# Side-chain swaps in a minibinder against a MarR family protein

The starting design was a 67-residue minibinder that lay with its second and third helices against a MarR family protein.

Target: MDGIKSQDLGLLLKLVSLQKREAQGQADNGQKAWPYDWQDWGGEGDESLEWQIRDDFSDEFFPATVYTVRSLESETGIGKSQVSNSLRRCLDVGLAKKDRKSGVPRVNAKRLYEFIVYGAKYVFPAKPGPLVRGIGTSFAAPVLEHRLFSAGEWLPVWPDARGNNKGLEISPLFKTVGHAVRRDPELYALLALVDAIRIGGSREANLAKDLLEKHMDVSE

Starting design: SIRDRIRERLEENDSDDFERFEAFVENFRKHFGDDPELFRLFMRVFLSSAGVDDFDDDDLDELFRES

Predicted structure:
Amino acid sequence: MDGIKSQDLGLLLKLVSLQKREAQGQADNGQKAWPYDWQDWGGEGDESLEWQIRDDFSDEFFPATVYTVRSLESETGIGKSQVSNSLRRCLDVGLAKKDRKSGVPRVNAKRLYEFIVYGAKYVFPAKPGPLVRGIGTSFAAPVLEHRLFSAGEWLPVWPDARGNNKGLEISPLFKTVGHAVRRDPELYALLALVDAIRIGGSREANLAKDLLEKHMDVSE
Amino acid sequence: SIRDRIRERLEENDSDDFERFEAFVENFRKHFGDDPELFRLFMRVFLSSAGVDDFDDDDLDELFRES
Repeated sequence: MDGIKSQDLGLLLKLVSLQKREAQGQADNGQKAWPYDWQDWGGEGDESLEWQIRDDFSDEFFPATVYTVRSLESETGIGKSQVSNSLRRCLDVGLAKKDRKSGVPRVNAKRLYEFIVYGAKYVFPAKPGPLVRGIGTSFAAPVLEHRLFSAGEWLPVWPDARGNNKGLEISPLFKTVGHAVRRDPELYALLALVDAIRIGGSREANLAKDLLEKHMDVSE
Repeated sequence: SIRDRIRERLEENDSDDFERFEAFVENFRKHFGDDPELFRLFMRVFLSSAGVDDFDDDDLDELFRES
């Protein structure tokens, strides 16, 4: 029987991002979603900017089509068959369930948070690797920027040829993380907080746990 | 014992996997009470990540109850 893979965790966090926006009816405007220089990463065509503008103005209707396998593939870069298998695994173990009215997948946010905080560093550990170009994660991401930075330390990054940083490689939860975070700033925040927990420095992990609880809107 | 069987399987792959497993179980027991469903979820995810898939729910329930 297949168990949850690290890619499944990434997809669940994408679902958290979508659920949060659906429940609130708006993007978290004015929050530092992106580094100032993020557009210098990718060159021309700016699909992430179009997404950001569209979502900021679309608070009257939240289409169920954003939860389809096709939309999740487009937004995350995870292939359609992999998305479908991931959703099945998440439904089977109870980390997600189908909404009774709409049929869309919904994350069990409390169970997911508990696994991330108390389990993820043991199951999907992250160790700093070689120096590479990439996208800042953990304390190098905007969600944690200026809260934890120590002078003289190399930044943790996901390897990405268009990334805006040079730093120590952290293996991402899924291979297409660069595609996904360019399209979804809340997902970027969630993934970076999870990496701070996976890497496991006490100060970084404790702050990330507190922020993640708020970002996932976990309630008793 | 289930724990001994898990050790044998994990040591076939990576020498650190069993140390991570023990730390994972210890951390679970420290922070959660009697929650066998959550324990099975955590164990399924850990064991699958290490390529171990030959333990069923009864095995994991027995592991959960070991003193």

Binder helix 2 ran past target Y118 and Y122, whose backbones formed hydrogen bonds with binder N27 and R20, respectively. Helix 3 placed L41, F42, V45 and F46 on a largely nonpolar surface that included target V93, L95, F115 and V123. Every structure and outcome here came from computational prediction, and none from an experiment. Each step applied its swaps to the best design so far, called the parent sequence.

## 1. A23T, F32V, E37D

Binder A23 touched target Y122, F32 lay against target E114 and Y118, and E37 formed a salt bridge with target R111. The variant ranked worse and was discarded. T23 kept its contact, but V32 lost target E114, D37 hardly reached R111, and binder F24 left target V123. Shorter side chains at 32 and 37 may have cost reach, though the swaps were not separated.

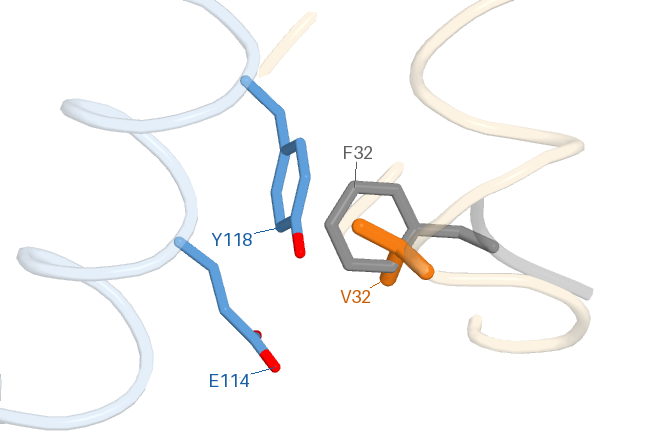
F32V beside target E114 and Y118, with the old side chain gray, the new one orange and target residues blue. These views use one predicted model apiece and draw its polar contacts as dashes; the text counts only contacts that most of the models share.

## 2. F24L

Binder F24, in helix 2, rested on target G119, Y122 and V123. With leucine there, the design was predicted to bind far better and became the parent sequence. L24 retained target G119 and Y122 but gave up V123. The contacts alone did not explain the gain; perhaps a smaller side chain let the helices settle together more comfortably.

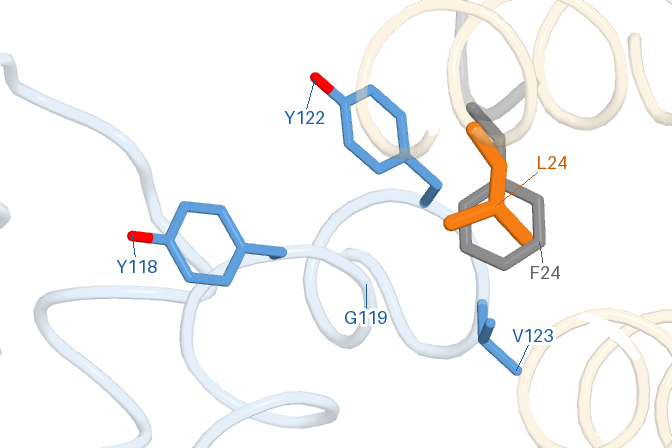
F24L with target Y118, G119, Y122 and V123.

## 3. N27Y, L38Q, L41M

Binder N27 bonded to the target Y118 backbone, L38 touched target R111 and E114, and L41 covered target V93 and L95. The predicted effect was strongly negative, so the parent sequence stayed. The binder could not be placed reliably. Losing the asparagine amide and disturbing nonpolar packing were both plausible causes.

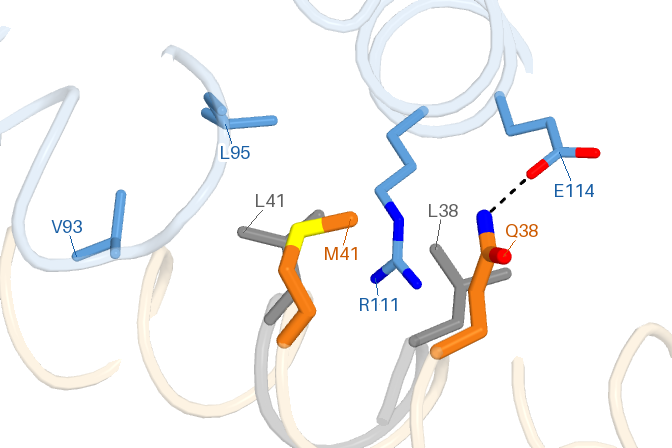
L41M and L38Q near target V93, L95, R111 and E114.

## 4. A23E

The methyl group of binder A23 sat against target Y122. Glutamate was computed to be unfavorable and was not kept. E23 still touched that tyrosine, while binder V45 lost target F124. This suggested a small shift across the interface, without showing a local conflict with the charge.

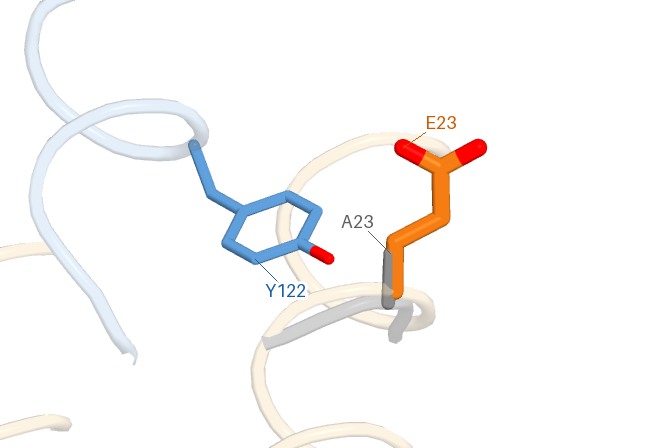
A23E beside target Y122.

## 5. L24F, H31I, L41A

Binder L24 contacted target G119 and Y122, H31 met target Y118, and L41 met target V93 and L95. The calculation strongly disfavored the combination, and it was dropped. No dependable arrangement emerged. L24F undid the earlier gain, and alanine at 41 probably left nonpolar surface uncovered.

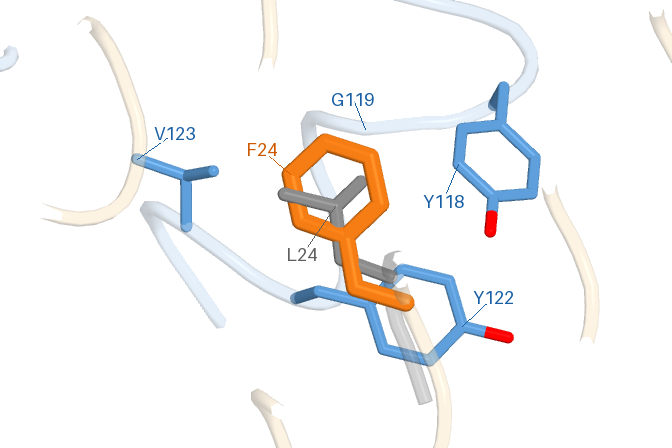
L24F among target Y118, G119, Y122 and V123.

## 6. N27K, L38M, F46Y

Binder N27 held the target Y118 backbone, L38 lay along target R111 and E114, and F46 touched target Y122 and V123. This variant ranked far worse and was set aside. M38 preserved its contacts, but K27 bonded to target Y122 instead of Y118, and Y46 kept only target V123. Binder R20 lost its backbone bond, and binder D35 approached the like-charged target E114. Losing both backbone bonds may have mattered.

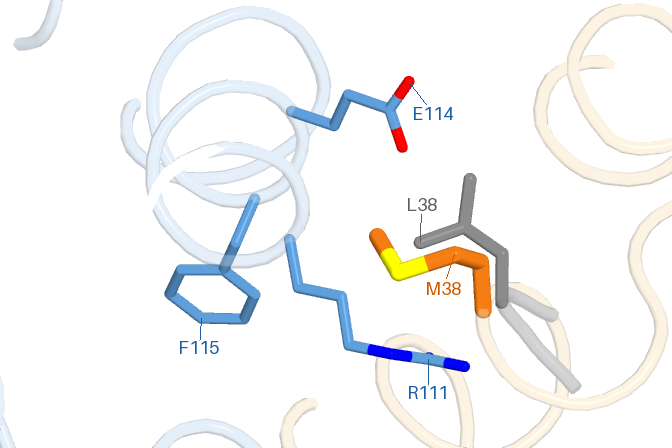
L38M with target R111, E114 and F115.

## 7. D35G, L41T, F42Y

Binder D35 formed a salt bridge with target R111, L41 touched target V93 and L95, and F42 nestled among target E114, F115, Y118 and G119. The design was predicted to bind far worse and was not retained. Its placement was uncertain. Removing a charge pair or adding hydroxyls to a nonpolar interface could each have been costly.

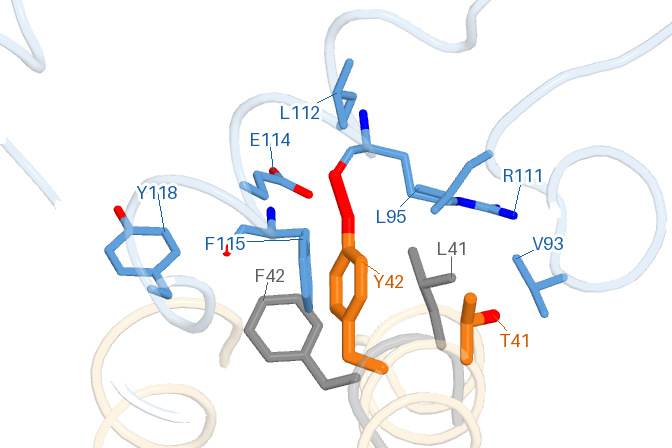
F42Y and L41T with target residues including V93, L95, F115 and Y118.

## 8. F32Y, L41W, V45F

Binder F32 lay on target E114 and Y118, L41 on target V93 and L95, and V45 on target I4, F115 and F124. The set was computed to be highly unfavorable and was dropped. Y32 kept its partners, W41 added target R111 and a bond to the V93 backbone, and F45 exchanged target F124 for L95. Binder F42 lost target E114. The larger rings may have crowded helix 3 despite their new contacts.

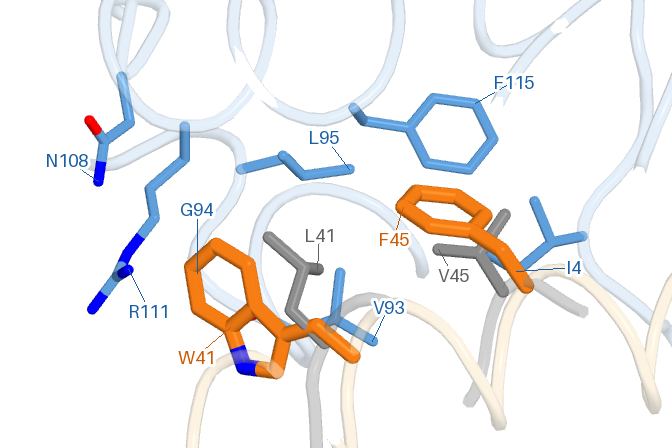
V45F and L41W near target I4, V93, L95, R111 and F115.

## 9. L41N

Binder L41, over target V93 and L95, was now changed alone. The predicted effect was large and negative, so leucine stayed. N41 only grazed target V93 and R111. Binder F46 lost target Y122, and binder S49 replaced V45 against target F124. Asparagine is near leucine in size but polar, which pointed to a need for hydrophobic packing here.

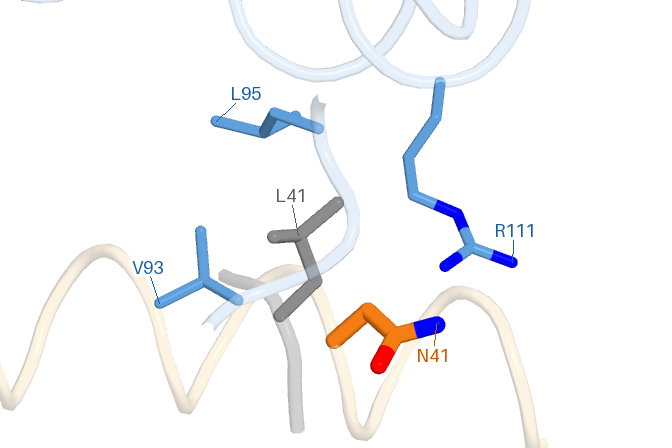
L41N beside target V93, L95 and R111.

## 10. D35L, L41F, S49K

Binder D35 paired with target R111, L41 covered target V93 and L95, and S49 lightly brushed target I4, V123 and F124. The variant ranked far worse and was discarded. With no trustworthy complex to inspect, the lost salt bridge, the bulk at 41 and a charge near nonpolar residues all remained possible causes.

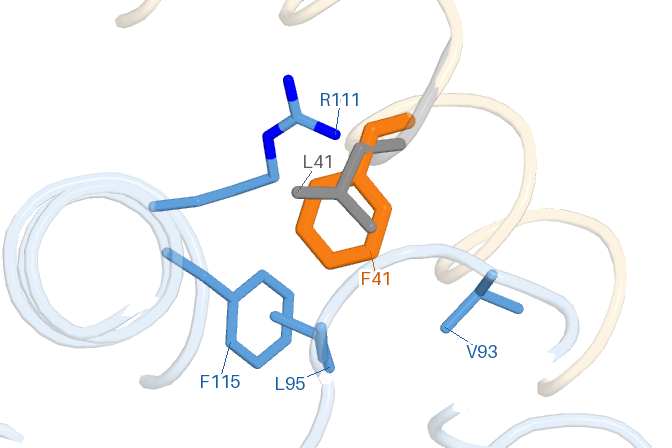
L41F with target V93, L95, R111 and F115.

## 11. L38N, L41K, S48A

Binder L38 touched target R111 and E114, L41 touched target V93 and L95, and S48 met target G3. These swaps were strongly disfavored by the calculation and went no further. The binding geometry was unresolved. Lysine at 41 would have brought a positive charge onto a nonpolar patch near target R111, a likely penalty.

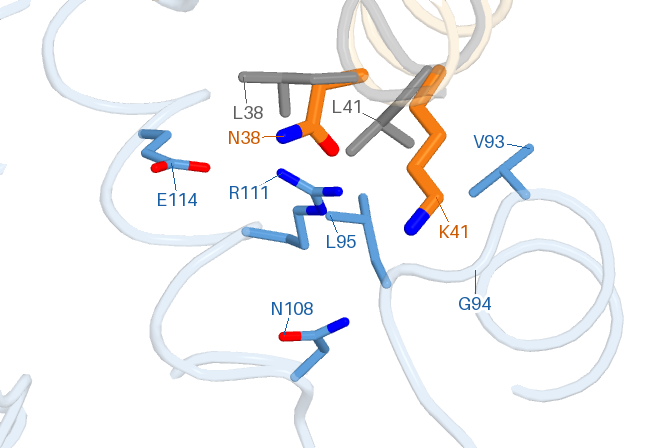
L41K and L38N, overlaid on the parent sequence's pose, near target V93, L95, R111 and E114.

## 12. L24V, L41D, S49L

Binder L24 rested on target G119 and Y122, L41 rested on target V93 and L95, and S49 skimmed target I4, V123 and F124. Binding was predicted to be far worse, and the parent sequence stood. No reliable placement was found. Burying aspartate at 41 was a reasonable suspect, given step 9, but the other swaps could have contributed.

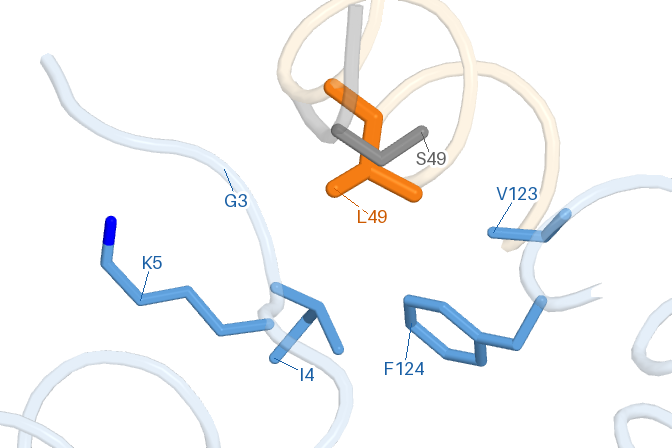
S49L near target G3, I4, K5, V123 and F124.

## 13. A23E, S49A, D53M

Binder A23 touched target Y122, while S49 had only marginal contact with target I4, V123 and F124, as did D53 with target M1. The predicted effect was positive, and all three swaps entered the parent sequence. E23 stayed on target Y122, A49 settled against target F124, and M53 grazed target D2 and G3. Binder L41 traded target V93 for G94, and V45 traded target I4 and F124 for L95. Since A23E alone had been unfavorable, the gain probably involved one or both swaps to nonpolar residues.

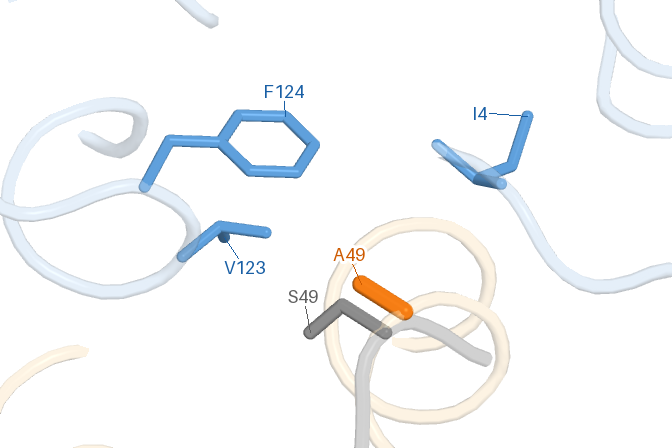
S49A with target I4, V123 and F124.

## 14. N27T, V45L, F64N

Binder N27 bonded to the target Y118 backbone, V45 touched target L95 and F115, and F64, in helix 4, had no persistent target contact. The combination was computed to be very unfavorable and was dropped. T27 touched both target tyrosines but bonded to Y122 instead, L45 added target I4 and V93, and N64 stayed off the interface. Binder L24 lost target G119, and L41 lost target G94 and L95. The altered hydrogen bond may have shifted the binder, and N64 may have weakened its fold.

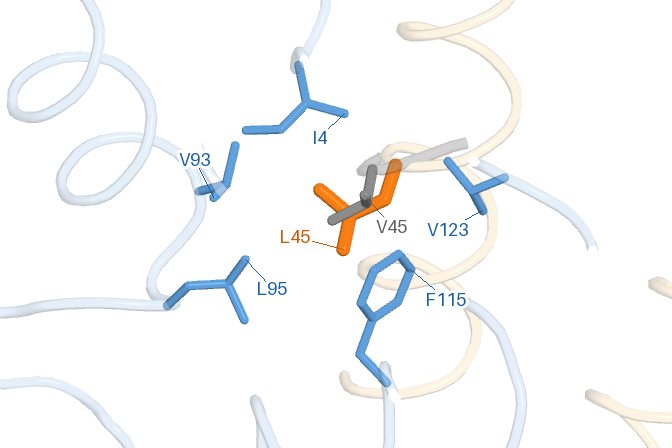
V45L among target I4, V93, L95, F115 and V123.

## 15. N27T

Binder N27, which bonded to the target Y118 backbone and lay against Y122, was swapped alone. The design ranked far worse, so asparagine remained. T27 again bonded to target Y122, while binder L24 lost target G119 and L41 lost target L95 and R111. The shorter, branched threonine probably could not reproduce the amide's backbone bond.

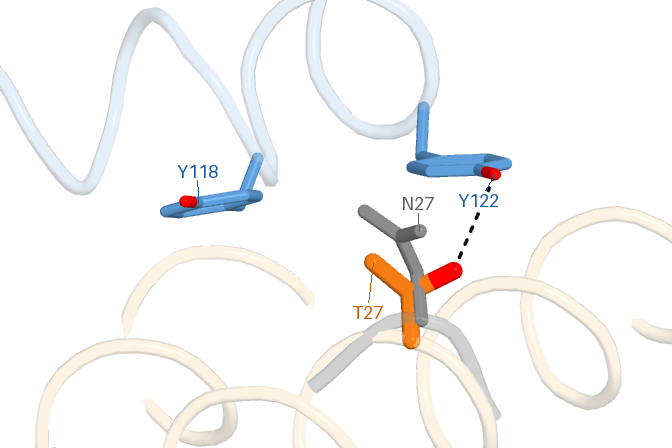
N27T beside target Y118 and Y122.

## 16. D17L, N27T, V45L

Binder D17 made no lasting target contact, N27 held the target Y118 backbone, and V45 met target L95 and F115. The predicted effect was roughly neutral, leaving the parent sequence unchanged. L17 found no steady partner, and T27 and L45 made the same contacts as in step 14. Binder L41 regained target V93, and R20 gained target P125. The accompanying swaps apparently offset the cost of N27T, but the contacts did not establish how.

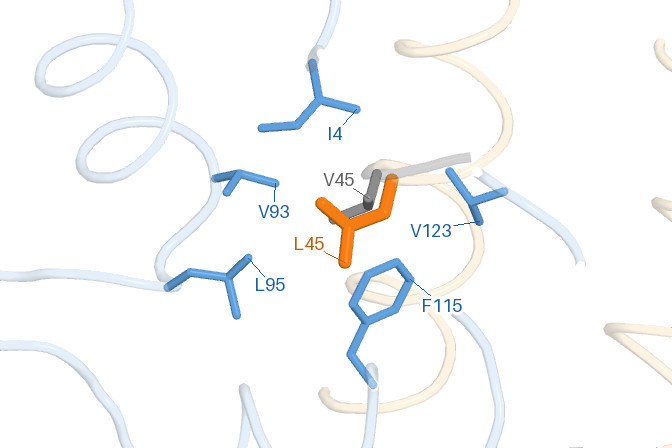
V45L with target I4, V93, L95, F115 and V123.

## 17. V45L

Binder V45, against target L95 and F115, was the only residue changed. The variant ranked about the same and was not adopted. L45 also reached target I4 and V93, and binder L41 moved from target G94 to V93. The site seemed to have room for leucine without rewarding the extra contact.

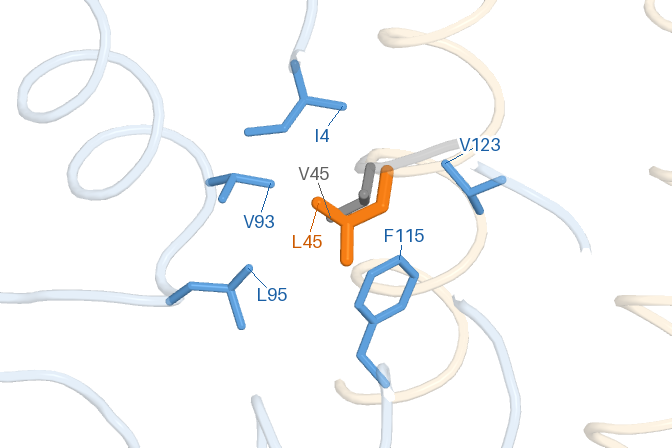
V45L near target I4, V93, L95, F115 and V123.

## What the target wants from a binder

The best design came from step 13. It carried A23E, F24L, S49A and D53M, ranked far better than the start, and had a confidently predicted interface.

Final design: SIRDRIRERLEENDSDDFERFEELVENFRKHFGDDPELFRLFMRVFLSAAGVMDFDDDDLDELFRES

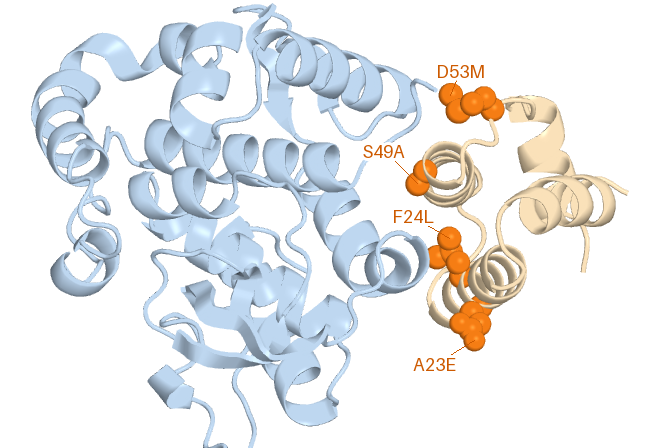
The final complex, with the target pale blue, the binder pale orange and side chains that differ from the start as orange spheres.

On binder helix 2, the predictions favored leucine over phenylalanine at 24, against target G119 and Y122, and asparagine at 27, bonded to the target Y118 backbone. On helix 3 they favored leucine at 41, beside target L95. Every variant that replaced it ranked far worse, although only L41N was tested alone. Position 45 accepted valine or leucine, while alanine at 49 and methionine at 53 had support only in combination.

The best design also kept the backbone bond from binder R20 to target Y122, the aromatic packing of binder F32, F42 and F46, and the salt bridge from binder E37 to target R111, though none was tested in isolation. The predictions argued against polar residues at 41 and, less conclusively, large rings at 41 and 45. Threonine at 27 was tolerated only alongside D17L and V45L. Overall, they favored moderately sized nonpolar side chains and preserved backbone hydrogen bonds over simply adding contacts.